Fitting a nanobody to a bacterial SnoaL-like protein

The site on this bacterial SnoaL-like protein posed a mixed chemical problem. Aromatic side chains lay among acidic residues and open stretches of strand backbone, with a helix along one side. A binder had to cover the rings without leaving the nearby charges and peptide groups short of partners. All the structures and binding effects described here were computed, and none is an experimental finding.

Target sequence: MAVDLSKLSNPKVKAAITALQNGDLKGWFALFSENVAFYDDGNQVQFNNFFKKAFGHERFISIDAVEDNGLSVYGDFHSDQWGDFKTVFKFQIDKSGKISRLDIGQAYESGV

Starting nanobody: EVQLVESGGGLVQPGGSLTLSCAASGFTSIFNRMAWYRQAPGKKRELVAGILLYGSTNYMDSVKGRFTISRDNAKNSVYLQMNSLRAEDTAVYYCAASKGFFSPTDAYWGQGTLVTVSS

Modelled complex:
Amino acid sequence: MAVDLSKLSNPKVKAAITALQNGDLKGWFALFSENVAFYDDGNQVQFNNFFKKAFGHERFISIDAVEDNGLSVYGDFHSDQWGDFKTVFKFQIDKSGKISRLDIGQAYESGV
Amino acid sequence: EVQLVESGGGLVQPGGSLTLSCAASGFTSIFNRMAWYRQAPGKKRELVAGILLYGSTNYMDSVKGRFTISRDNAKNSVYLQMNSLRAEDTAVYYCAASKGFFSPTDAYWGQGTLVTVSS
Repeated sequence: MAVDLSKLSNPKVKAAITALQNGDLKGWFALFSENVAFYDDGNQVQFNNFFKKAFGHERFISIDAVEDNGLSVYGDFHSDQWGDFKTVFKFQIDKSGKISRLDIGQAYESGV
Repeated sequence: EVQLVESGGGLVQPGGSLTLSCAASGFTSIFNRMAWYRQAPGKKRELVAGILLYGSTNYMDSVKGRFTISRDNAKNSVYLQMNSLRAEDTAVYYCAASKGFFSPTDAYWGQGTLVTVSS
């Protein structure tokens, strides 16, 4: 069943999550700056290598909440390798309109 | 060098219980993710249960309510309590671990421990 993306209010974030859900690796990379900073549970990781391996194997199974003016996306996330976990994607968008930073990691239930 | 060593496998009757253990050595930091896999002869390896550093867990549908994954971060160890065992649970069980949230190529794997469920 297709995941409901209607909560995604930021156009760049929605485009990125759409590319992830559809396995569109080329579309995903086109949204990010050349020197994007990428963190996995707080550990800096090589962005291109990570997502080349992740696409087709990892995706949201639900979008539960969106915070920080559309830049923080919370949901249940599936990994073929590690299973399903509550996860957050936190985006930063630079002045050119490209995504310049992505933090992914474990999420806890929102406090407010 | 990082090593994961599984133990606790064996022969058990249907309805019985086993506890699998996996101890990590040669690693100076705590793994963010640990998991148990299994592989039956002639079948693809499948994820049985996963656990994150702070205790969040997941299970494959057929083991929910029967298996419990847990971890001891001080010992860098992960456990699988297997109850109400069935013949379909017969497999080699593997421990896997990673520092990152996703990391298929960075995962460390144990050698496996055989579980046989037979009357």

Residues are numbered sequentially along each chain, without an antibody numbering scheme. In the starting model, the nanobody's R33, A35, L47, A96, S98 and A107 surrounded target W82. CDR2 lay against target F85, while F101 and F102 of CDR3 reached toward target F77 and hydrogen-bonded through their backbone to target D40. Each variant was made from the working design, the best nanobody up to that point, and compared with it.

The predicted outcome for A97W, against the starting nanobody, was a loss. This alanine at the base of CDR3 only grazed target W82, and the variant could not be placed reliably on the target. There may have been no room for an indole.

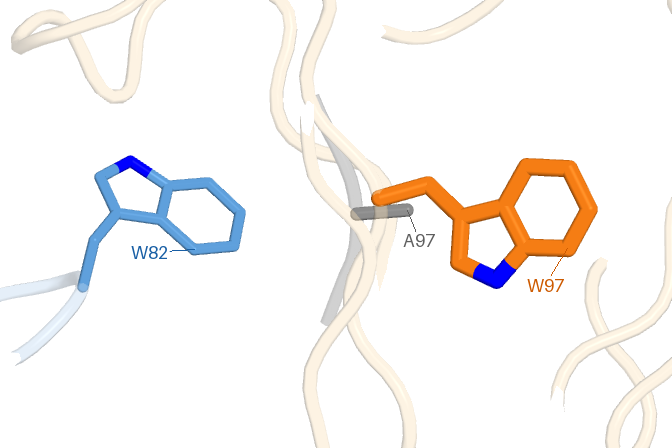
A97W beside target W82, with the old side chain in gray, the new one in orange and the target in blue. Here and below, any dashes link polar atoms that lie close in one sampled model; some don't hold up in repeat predictions, and the text doesn't count them.

Binding-wise, the N58R variant was predicted to be impaired. In CDR2, N58 had hydrogen-bonded to the backbone of target W82 and D84 and rested against G83 and F85. The arginine model was uncertain, but a short amide plausibly suited that backbone better than a long, charged side chain.

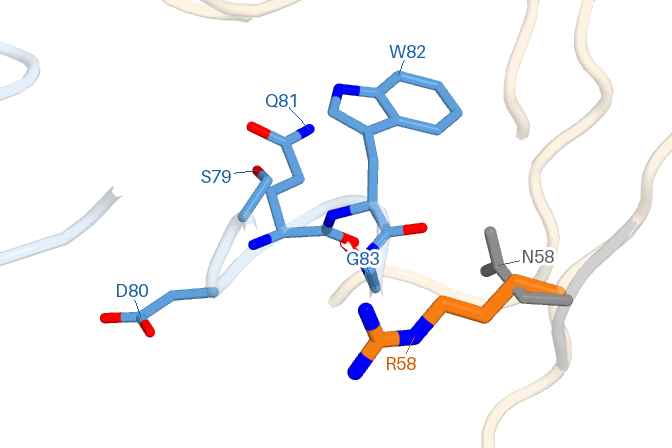
N58R near target S79 through G83, with the old binder laid onto the new pose.

For A35L, T57L and N58K together, the computed verdict was unfavorable. A35 in CDR1 had leaned on target W82, T57 in CDR2 had brushed target F85, and N58 had held the target backbone. No dependable pose emerged. Losing the amide or crowding the tryptophan could each have been responsible.

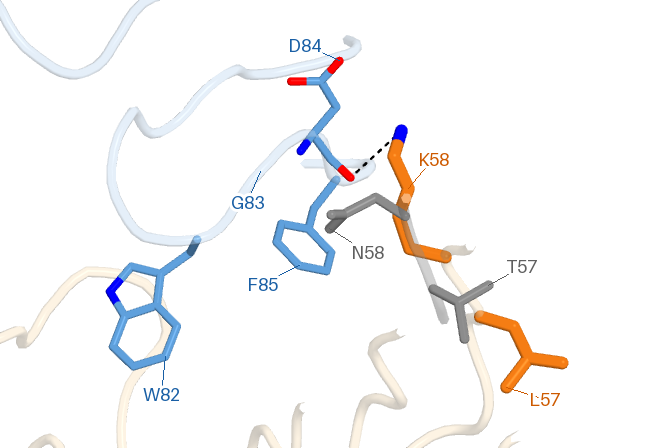
N58K and T57L beside target W82, G83, D84 and F85.

S98R came out as a predicted loss. The small CDR3 serine had formed part of the wall around target W82. Arginine was perhaps too large for that spot, although its placement was too uncertain to tell.

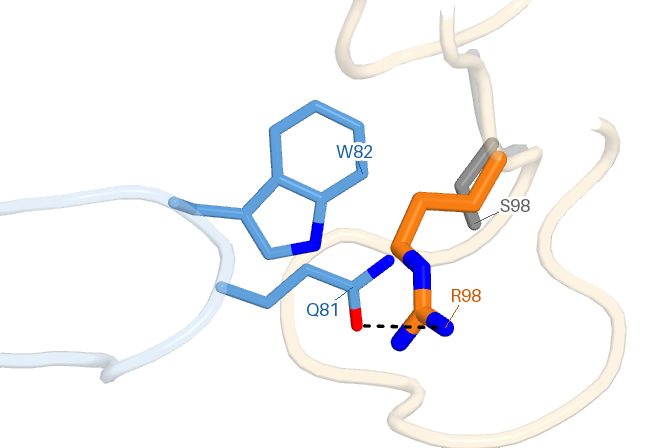
S98R with target Q81 and W82.

The variant carrying I51F and S56A was impaired in modelled binding. Both original CDR2 residues made only glancing contact with target F85. Without a trustworthy model of the new complex, those contacts did not explain the decline.

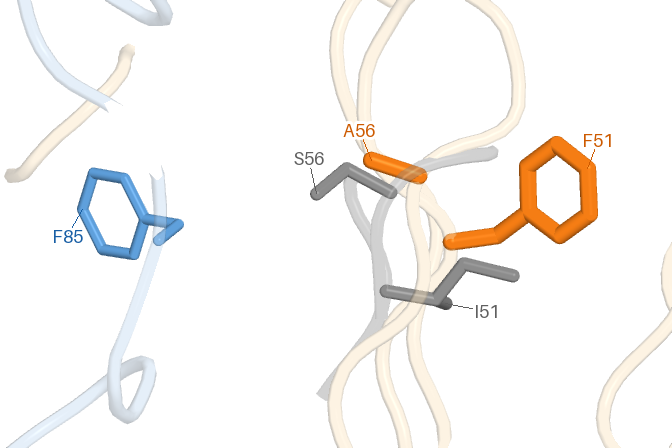
S56A and I51F near target F85.

For L52T with F102N, the predicted verdict was neutral. L52 in CDR2 had lain against target F85 and Q106, and F102 in CDR3 against target F50, E58, F77 and I104. Smaller polar residues might have been expected to weaken that packing, but the pose was unresolved and the tolerance went unexplained. The starting nanobody remained the working design.

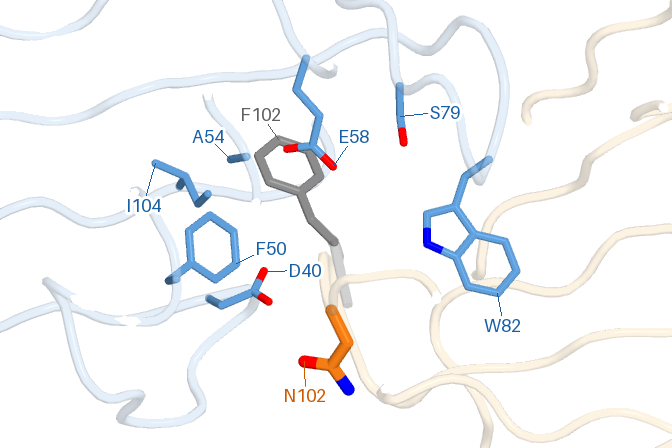
F102N among target D40, F50, E58 and I104.

The predicted outcome for R33L with F102M was a large gain. In CDR1, L33 kept the contact with target W82, replacing a charged side chain with a compact hydrocarbon. M102 still touched target F77, but exchanged the phenylalanine's other partners, including the backbone bond to D40, for target H78, S79 and F85. Elsewhere, nanobody N32 gained hydrogen bonds to target D41 and Q106, and the backbone of nanobody S103 bonded to target W82. A less polar wall beside the tryptophan and a flexible methionine may have let the loops settle, though neither mutation was tested alone. Both were carried forward.

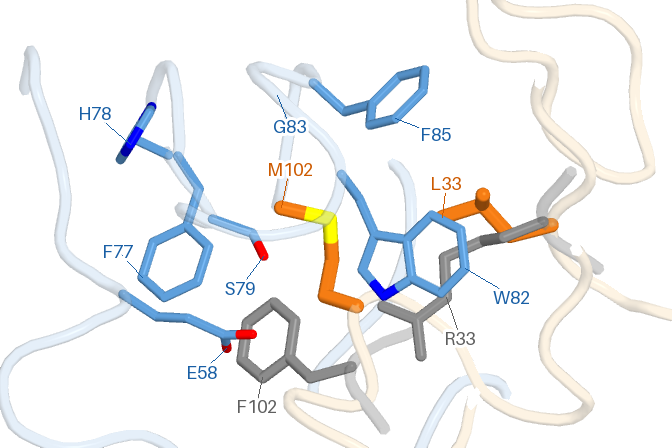
F102M and R33L with target F77, H78, S79, W82 and F85.

Predicted binding was essentially unchanged by Y54W. The CDR2 tyrosine had rested on target Y108, whereas tryptophan lay against target Q106. This looked like an even trade, and the mutation was not kept.

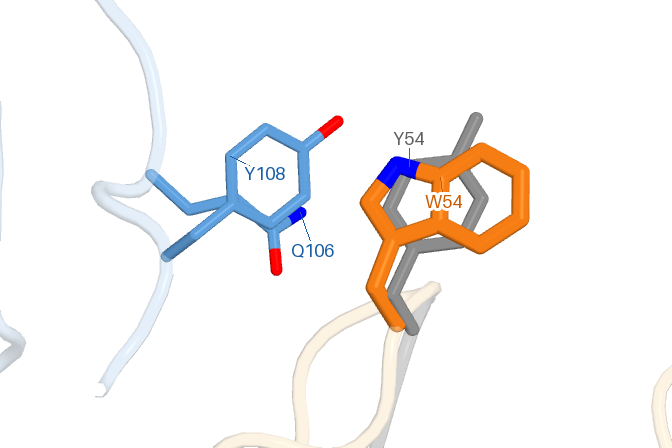
Y54W with target Q106 and Y108.

For L33Q with F101L, the computed verdict was strongly unfavorable. L33 had covered target W82, while F101 had contacted target D41, T87, G105 and Q106 and bonded through its backbone to D40. The variant had no reliable pose. Either a polar amide beside the tryptophan or the loss of the phenyl ring could have been costly, and this pair alone could not distinguish them.

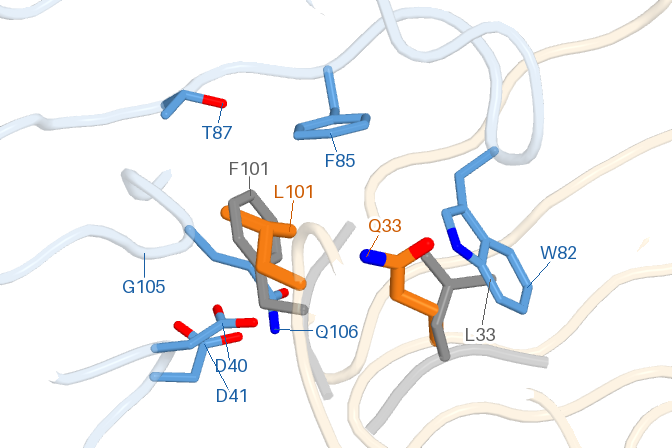
F101L and L33Q with target D40, W82, T87 and Q106.

G100R, M102Q and P104I, all in CDR3, produced a large predicted loss. G100 had scarcely reached target D40, and arginine formed salt bridges with both D40 and D41. However, Q102 gave up the methionine's packing around target F77 and F85 for a backbone hydrogen bond to W82. I104 touched target Q81, whereas the proline had sat on the target helix at F50, K53 and A54. The pose shifted, and nanobody F101 lost its backbone bond to target D40. The new salt bridges apparently could not make up for unseating the loop.

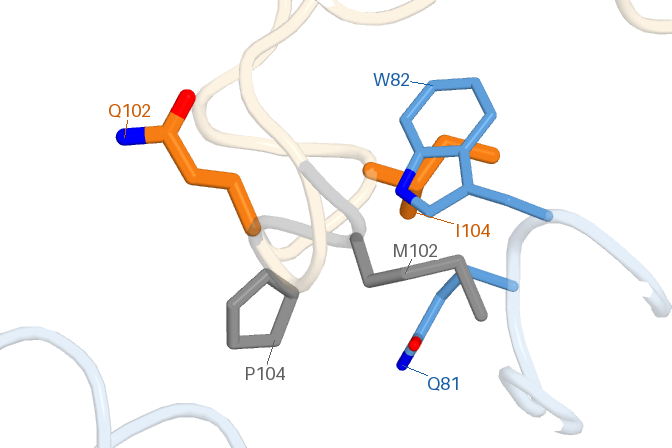
M102Q and P104I near target Q81 and W82, with the old binder laid onto the new pose.

Binding-wise, the variant with L53R, Y54G and S56D was predicted to be improved. In CDR2, L53 had only skimmed target Q106, but R53 formed a salt bridge with target D41. G54 surrendered the tyrosine's contact with target Y108, and D56 sat more fully against target F85 than serine had. Nanobody N32 and L33 also gained packing against target D41 and F85, respectively. Charge pairing was an attractive explanation, although glycine's flexibility could also have contributed. All three mutations entered the working design.

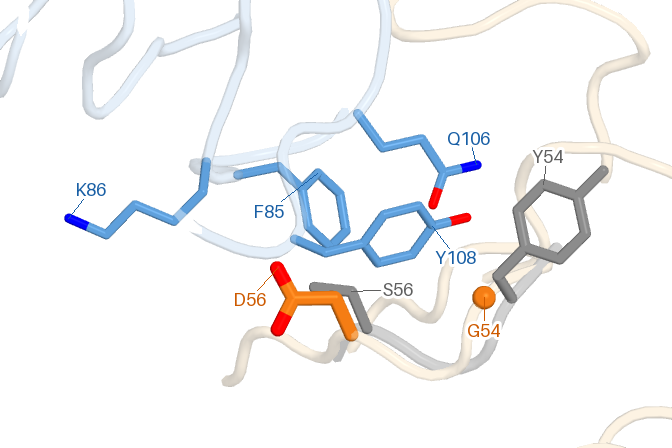
Y54G and S56D with target F85, K86, Q106 and Y108.

For G50H, R53E and M102L, the modelled verdict was strongly unfavorable. H50 in CDR2 pressed against target F85, which glycine had hardly touched, and bonded to the backbone of target W82, while nanobody N58 lost its own bond there. E53 lost the salt bridge to target D41 and found no steady partner. L102 retained target F77 and F85 but no longer reached H78 or S79. Charge repulsion, competition for the backbone and a shorter, branched side chain were all plausible causes.

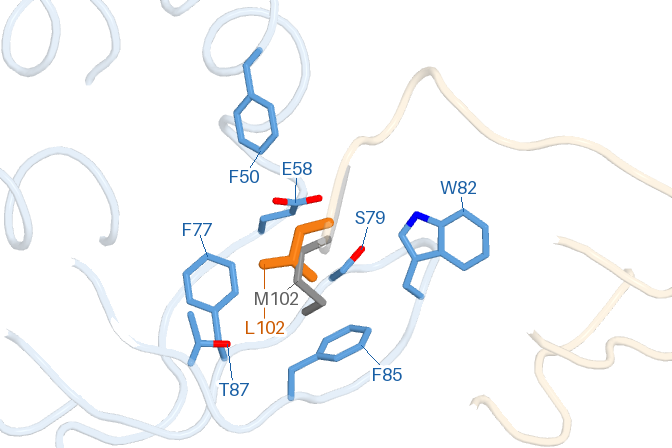
M102L among target F77, S79, W82 and F85.

The predicted outcome for N32S was a gain. Both asparagine and serine at this CDR1 position hydrogen-bonded to target D41 and lay against it, so the contacts did not account for the difference. A small hydroxyl may simply have met the carboxylate with less strain. S32 was carried forward.

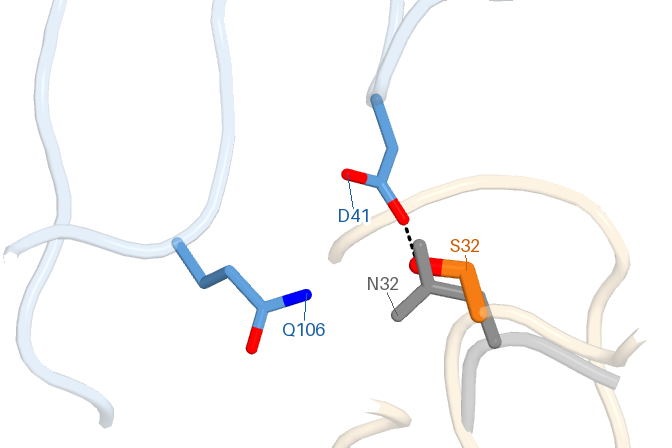
N32S with target D41 and Q106.

The S103D variant was about unchanged in computed binding. The CDR3 aspartate kept the serine's backbone bond to target W82 and added contact with target F50, but brought a negative charge close to target D40. Nanobody R53 gained a salt bridge to target E109, and nanobody D56 a hydrogen bond to the backbone of target K86. These additions and the repulsion may have cancelled out, and the serine stayed.

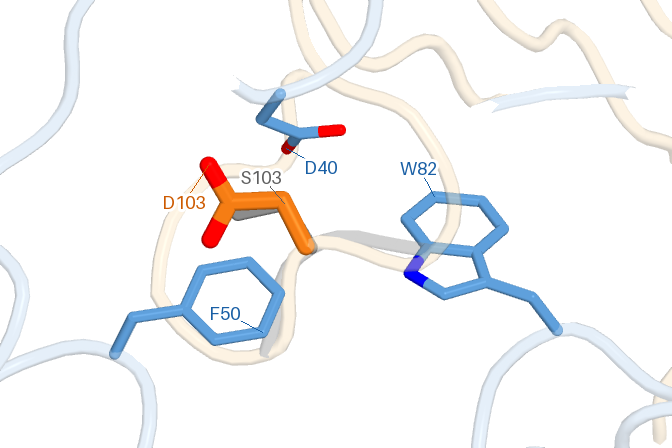
S103D with target D40, F50 and W82.

For N58W, the predicted verdict was strongly unfavorable. Tryptophan preserved the bond to the backbone of target W82 and the contact with F85, but lost the bond to D84. Nanobody L47 and D56 also came away from target W82 and F85, respectively, although Y37 and M102 of the nanobody found new contacts. An asparagine amide can both donate and accept hydrogen bonds, whereas an indole NH only donates, and the ring's bulk probably disturbed its neighbors too.

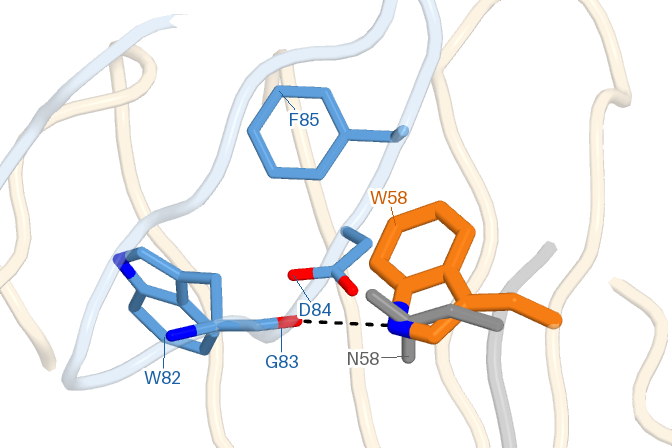
N58W beside target W82, G83, D84 and F85.

N58Q, S103T and P104S together gave a large predicted loss. Q58 touched target G83 and F85 but no longer bonded to the target backbone, suggesting that even an extra methylene misplaced the amide. T103 exchanged the backbone bond to target W82 for hydrogen bonds to E58 and contact with F50 and K53. S104 kept only a trace of the proline's contact with the target helix. The damage could not be assigned to any one mutation.

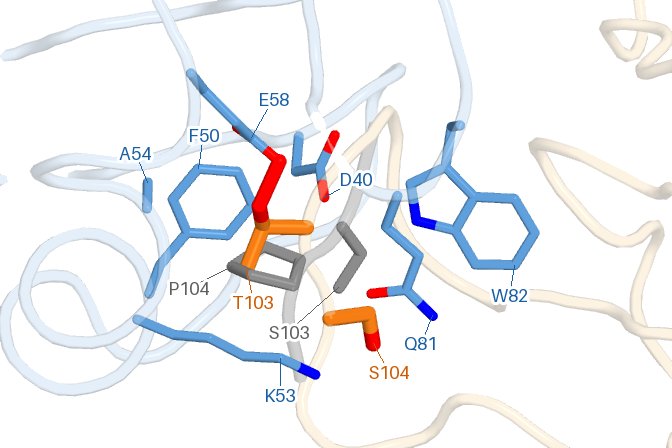
S103T and P104S with target F50, K53, A54, E58 and W82.

With F101L alone, predicted binding was about the same. Leucine kept the backbone bond to target D40 and the packing against D41, G105 and Q106, exchanging target F85 and T87 for I104. Nanobody M102 meanwhile moved from target H78, S79 and F85 toward F50 and E58. The ring therefore seemed dispensable, which cast suspicion on L33Q in the earlier pairing, although the surrounding sequence had since changed. F101 was retained.

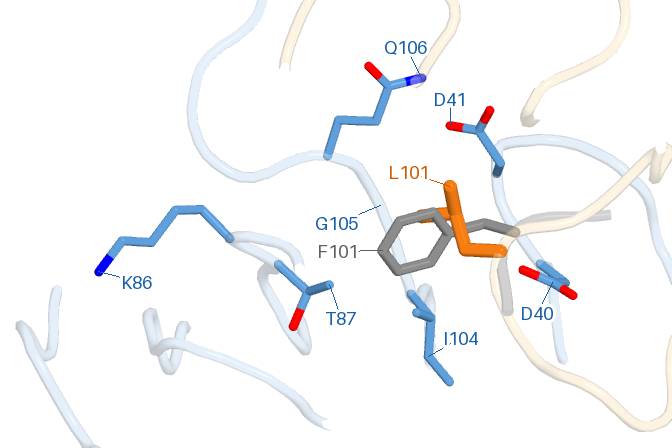
F101L among target D40, D41, T87, I104, G105 and Q106.

The best design overall carried N32S, R33L, L53R, Y54G, S56D and F102M. It was predicted to bind far better than the starting nanobody, and its interface was modelled with confidence.

Final nanobody: EVQLVESGGGLVQPGGSLTLSCAASGFTSIFSLMAWYRQAPGKKRELVAGILRGGDTNYMDSVKGRFTISRDNAKNSVYLQMNSLRAEDTAVYYCAASKGFMSPTDAYWGQGTLVTVSS

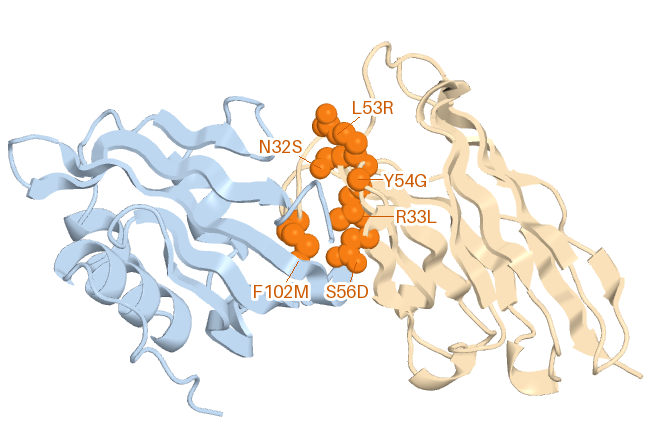
The whole final complex, with the target in pale blue, the nanobody in pale orange and the side chains that differ from the start as orange spheres.

Taken together, the predictions favored a snug, largely nonpolar enclosure for target W82, built from nanobody L33, Y37 and L47 and small residues at 35, 96, 98 and 107. They favored asparagine at nanobody position 58 to meet the adjacent target backbone, since every variant that replaced it fared worse. In CDR3, either phenylalanine or leucine served at 101, with its backbone bonded to target D40. The best models had a flexible methionine at 102 against target F77, which arrived together with L33, and proline at 104 against the target helix. Facing target D41, they favored a small hydrogen-bonding serine at nanobody position 32 and a positive arginine at 53, the latter in company with G54 and D56.

The predictions argued against bulky residues at nanobody positions 97 and 98 and, less directly, against glutamine at 33, an acid at 53 or removal of the proline at 104. New salt bridges and hydrogen bonds did not rescue variants that also broke the hold on the target backbone or pulled position 104 off the helix.